The binder, an antibody Fv, covers a patch of strands and loops on a translation elongation factor-like protein, where hydrophobic side chains lie among charged ones and exposed backbone. Every structure and binding effect described here is computed, and none is measured.

Target: MSEEIIGVVKTYFSKVGVAALEVTHGKISLGNTLKIKGHTTHFEMTVGSMQKDKQAILEAEIGDVIGIKVPERVRENDTVIKVTP

Starting design: VH: DVQLQESGPSLVKPSQTLSLTCSVTGDLRKNQIWSWIRKFPGNRLEYMGYVLRNGVTGYNPSLKSRISITRDTSKNQYYLDLNSVTTEDTATYYCANDLLDYWGQGTLVTVSA VL: DIVLTQSPATLSVTPGNSVSLSCRASQSVSLLYHWYQQKSHESPRLLIKYLSRRVSGIPSRFRGRGRGTRFRLSINSVETEDFGMYFCQQKDIDFATFGGGTKLEIK

Numbering runs sequentially along each chain, not by an antibody scheme. Binder residues are marked VH or VL. At the start, VH lies over target Glu44, Thr46 and the stretch from Lys69 to Glu72, while VL reaches target Leu30, Leu58 and Lys69.

## Trial 1: VL position 91

VL Lys91, in CDR-L3, sits near the like charge of target Lys69 and is changed to Gln. Under this mutation, predicted affinity moves upward, and the variant becomes the working design. Gln91 hydrogen-bonds to the backbone of target Gly48. The gain probably combines relief from repulsion with this new polar contact.

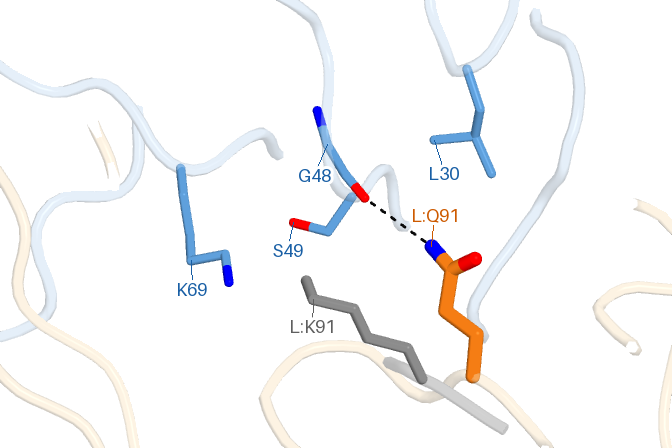
VL Lys91 to Gln near target Gly48 and Lys69, with the old side chain gray, the new one orange and target residues blue. Here and below, any dashes link polar atoms that lie close in one sampled model; the description keeps to bonds found in a majority of the models.

## Trial 2: VH position 52

VH Leu52 to Val shortens a CDR-H2 side chain resting against target Gly17 and Lys69. If this goes ahead, the working design is predicted to remain by far the better binder. Val52 touches target Pro71 instead, and VH Asn54 loses its hydrogen bond to target Tyr12. Leucine's reach and shape may help seat the whole loop.

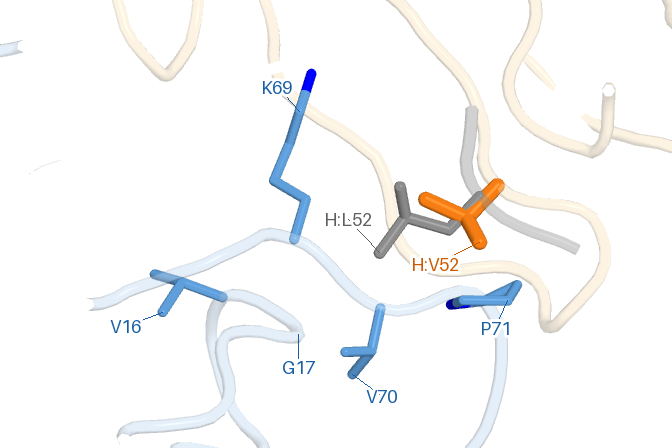
VH Leu52 to Val, with target Gly17, Lys69 and Pro71.

## Trial 3: VL position 50

VL Tyr50, in CDR-L2, lies against target Leu30 and Leu58 and becomes Ile. The variant's computed affinity falls sharply. Ile50 still touches both leucines, so the contacts alone do not explain the drop. A broad ring may cover them better than a branched chain.

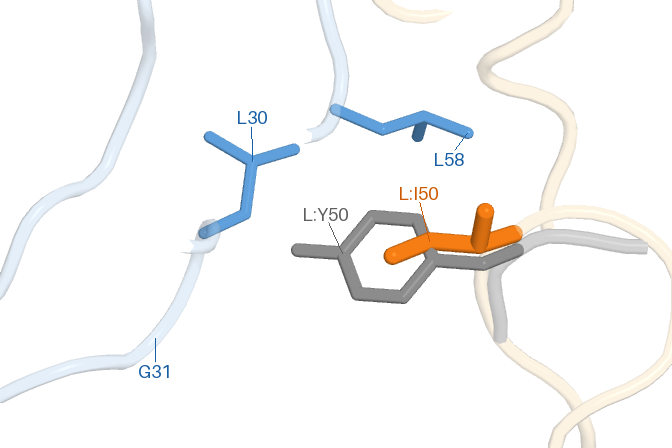
VL Tyr50 to Ile, with target Leu30 and Leu58.

## Trial 4: VH position 52

VH Leu52 to His puts a polar ring where leucine meets target Gly17 and Lys69. The binder bearing it is predicted to stick far worse than the working design. No reliable bound arrangement emerges, though histidine plausibly lacks the shape and nonpolar surface this site needs.

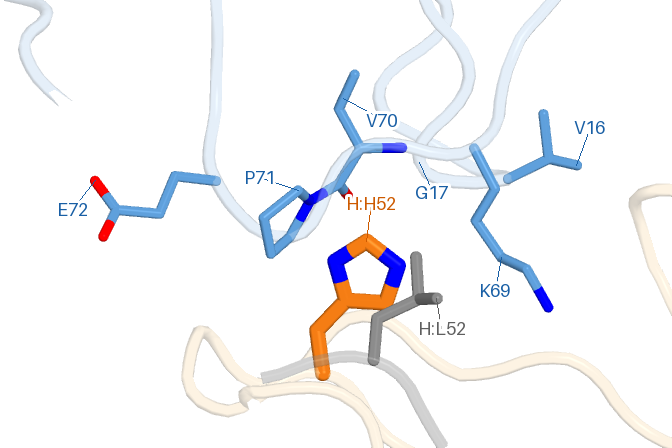
VH Leu52 to His, with target Gly17, Lys69 and Pro71.

## Trial 5: VH position 53

VH Arg53, in CDR-H2, touches target Pro71 and Glu72 and forms a salt bridge with the latter. It becomes Asp. Given this mutation, the binder is expected to bind much worse. Its placement is uncertain, but a short acidic side chain would likely repel Glu72 and cover little of Pro71.

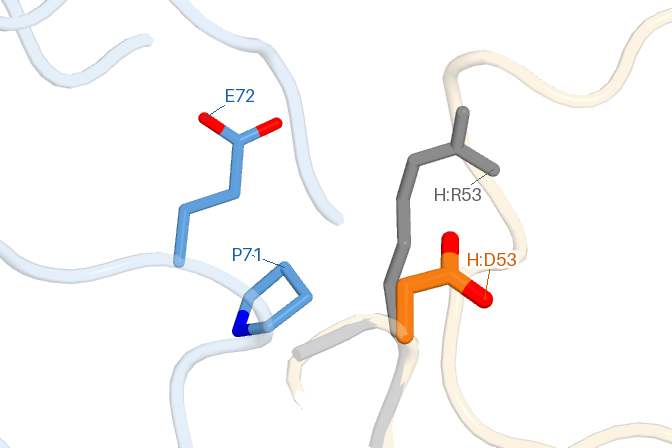
VH Arg53 to Asp, with target Pro71 and Glu72.

## Trial 6: VH position 53

VH Arg53 to Tyr replaces the salt-bridge partner of target Glu72 with a neutral ring. Predicted affinity rises, and the mutation joins the working design. Tyr53 keeps contact with target Pro71 and Glu72, while VH Lys30 gains a hydrogen bond to target Thr33. Covering this surface without repelling it seems to matter more than pairing charges.

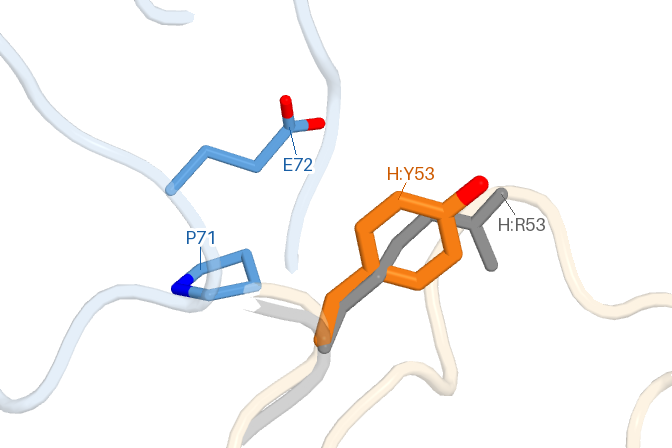
VH Arg53 to Tyr, with target Pro71 and Glu72.

## Trial 7: VL position 92

VL Asp92, in CDR-L3, only grazes target Ala56 and is changed to Trp. The working design is predicted to outperform this variant by a wide margin. Trp92 finds no stable partner, and VH Lys30 loses its hydrogen bonds with target Thr46. The bulky ring may shift how the whole Fv sits.

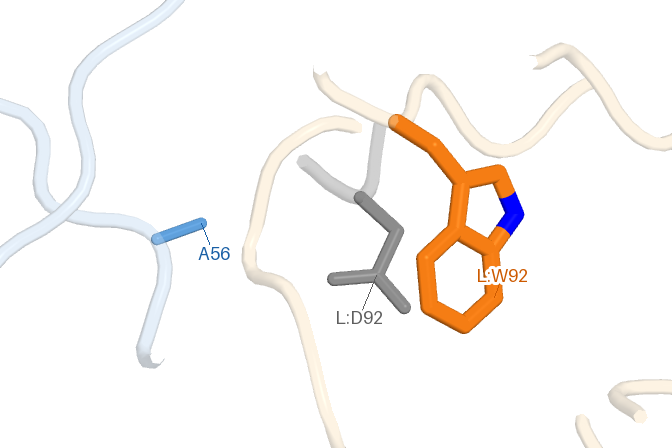
VL Asp92 to Trp, with target Ala56.

## Trial 8: VH position 52

VH Leu52, now against target Gly17, Lys69 and Pro71, becomes Tyr. The variant's modelled affinity drops steeply, and the complex cannot be placed with confidence. With Val, His and Tyr all faring badly, the site appears to need a close fit to leucine.

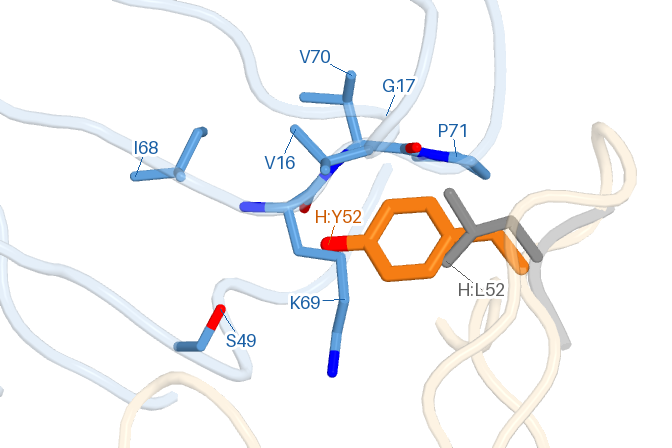
VH Leu52 to Tyr, overlaid on the earlier design's pose, with target Gly17, Lys69 and Pro71.

## Trial 9: VL position 50

VL Tyr50 to Asp trades the ring over target Leu30 and Leu58 for a carboxylate. This binder is predicted to hold the target far more weakly than the working design. No dependable pose results. Like Ile, Asp lacks the broad ring, and its charge probably suits the leucines poorly.

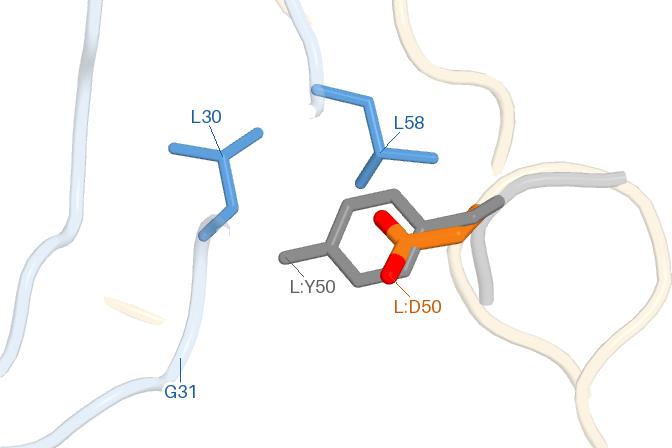
VL Tyr50 to Asp, overlaid on the earlier design's pose, with target Leu30 and Leu58.

## Trial 10: VL position 93

VL Ile93, in CDR-L3, currently touches target Gln51, Lys54, Gln55 and Ala56, and becomes Phe. With this mutation the binder is expected to bind better, and it is carried forward. Phe93 settles among target Val18, Ser49, Met50, Gln51, Gly67, Ile68 and Lys69, with a backbone hydrogen bond to Lys69. Ile occupied much of this site in the starting design, and the larger ring may hold it more steadily.

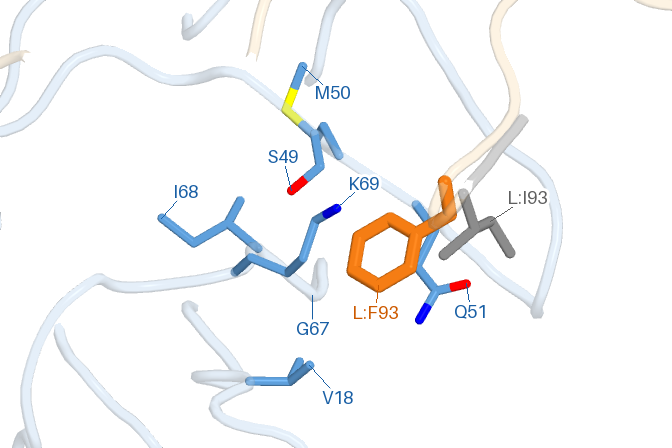
VL Ile93 to Phe, with target Val18, Ser49, Gln51, Ile68 and Lys69.

## Trial 11: VL position 53

VL Arg53, in CDR-L2, brushes target Leu58 and is changed to Tyr. Predicted affinity hardly moves, so the working design keeps Arg. Tyr53 makes no lasting contact, suggesting that the position is too peripheral for a ring to help.

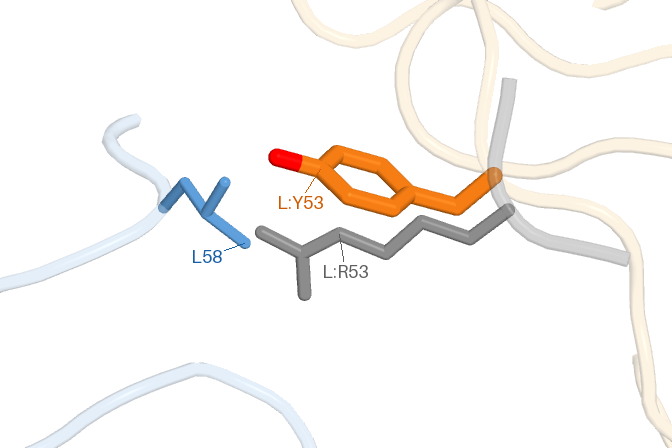
VL Arg53 to Tyr, with target Leu58.

## Trial 12: VH position 56

VH Val56 to Ala trims a CDR-H2 side chain lying against target Val16. If this goes ahead, the working design is expected to stay the better binder. Ala56 only skims target Lys15, Val16 and Gly17, probably giving up useful hydrophobic contact.

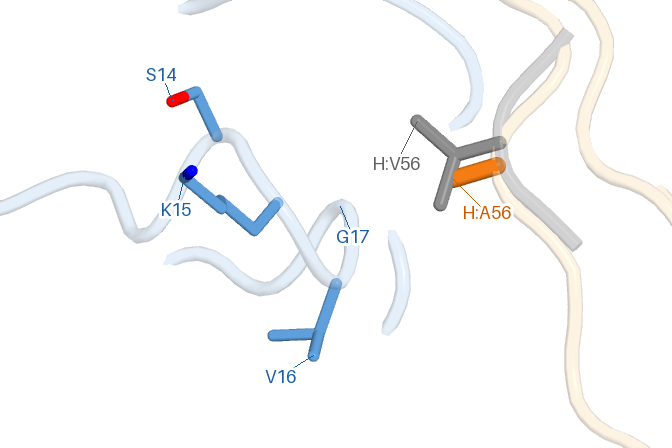
VH Val56 to Ala, with target Lys15, Val16 and Gly17.

## Trial 13: VH position 54

VH Asn54, in CDR-H2, hydrogen-bonds to target Tyr12, pairs backbones with Pro71 and touches Glu72. It becomes Phe. The variant's predicted affinity decreases. The backbone bond and Glu72 contact survive, but the Tyr12 bond disappears. Its loss is a likely cause, since a phenyl ring cannot replace the amide's hydrogen bonding.

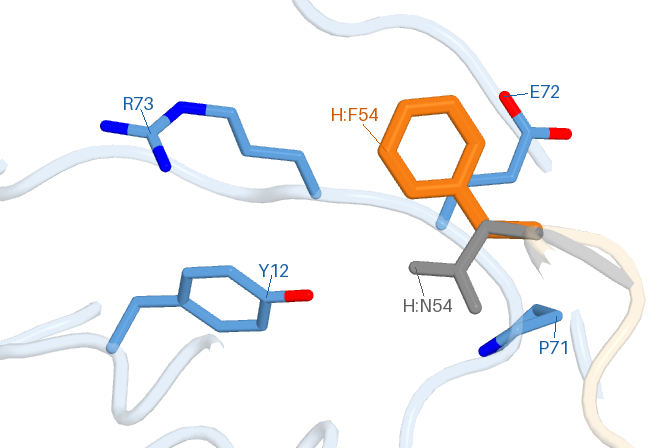
VH Asn54 to Phe, with target Tyr12, Pro71 and Glu72.

## Trial 14: VL position 91

VL Gln91 to Leu removes the amide bonded to the backbone of target Gly48. The binder bearing Leu is predicted to stick far worse than the working design. Leu91 makes only glancing contact with target Gly48 and Ala56. Because Leu is also neutral, the advantage of Gln probably goes beyond removing lysine's charge.

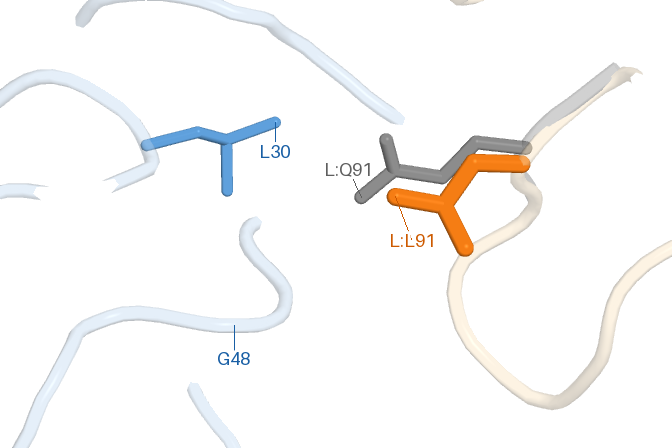
VL Gln91 to Leu, with target Leu30 and Gly48.

## Trial 15: VL position 30

VL Ser30, in CDR-L1, lightly touches target Ala56 and becomes Arg. Given this mutation, the binder is expected to bind about the same, and Ser stays. Arg30 has no persistent partner and may simply face solvent.

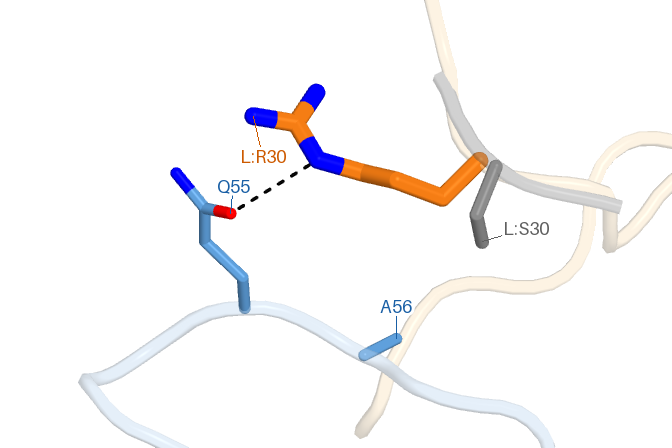
VL Ser30 to Arg, with target Gln55 and Ala56.

## The resulting design

The best design carries VL Lys91 to Gln, VH Arg53 to Tyr and VL Ile93 to Phe. It is predicted to bind far better than the start, and its interface is modelled with confidence.

Final design: VH: DVQLQESGPSLVKPSQTLSLTCSVTGDLRKNQIWSWIRKFPGNRLEYMGYVLYNGVTGYNPSLKSRISITRDTSKNQYYLDLNSVTTEDTATYYCANDLLDYWGQGTLVTVSA VL: DIVLTQSPATLSVTPGNSVSLSCRASQSVSLLYHWYQQKSHESPRLLIKYLSRRVSGIPSRFRGRGRGTRFRLSINSVETEDFGMYFCQQQDFDFATFGGGTKLEIK

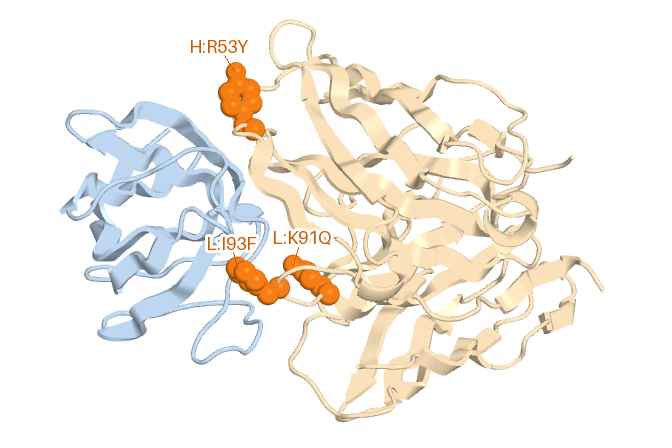
The final complex, with the target pale blue, the binder pale orange and the changed side chains as orange spheres.

## What this target wants

The predictions favor aromatic rings at VL 50 over target Leu30 and Leu58, at VL 93 between target Val18, Ser49 and Ile68, and at VH 53 against target Pro71 and Glu72. They favor Leu at VH 52, beside target Gly17 and Lys69, and Val at VH 56, against target Val16. Neutral amides suit the hydrogen-bonding sites, with VL Gln91 reaching the target Gly48 backbone and VH Asn54 reaching target Tyr12. VH Lys30 and Gln32, never mutated, bond to the target strand from Glu44 to Thr46.

The predictions disfavor positive charge at VL 91, Asp at VH 53 or VL 50, and hydrophobic replacements for either amide. They also argue against a smaller or ringed residue at VH 52, a smaller one at VH 56, Ile at VL 50 and Trp at VL 92. The mutations tried at the rim, VL 30 and VL 53, make little predicted difference.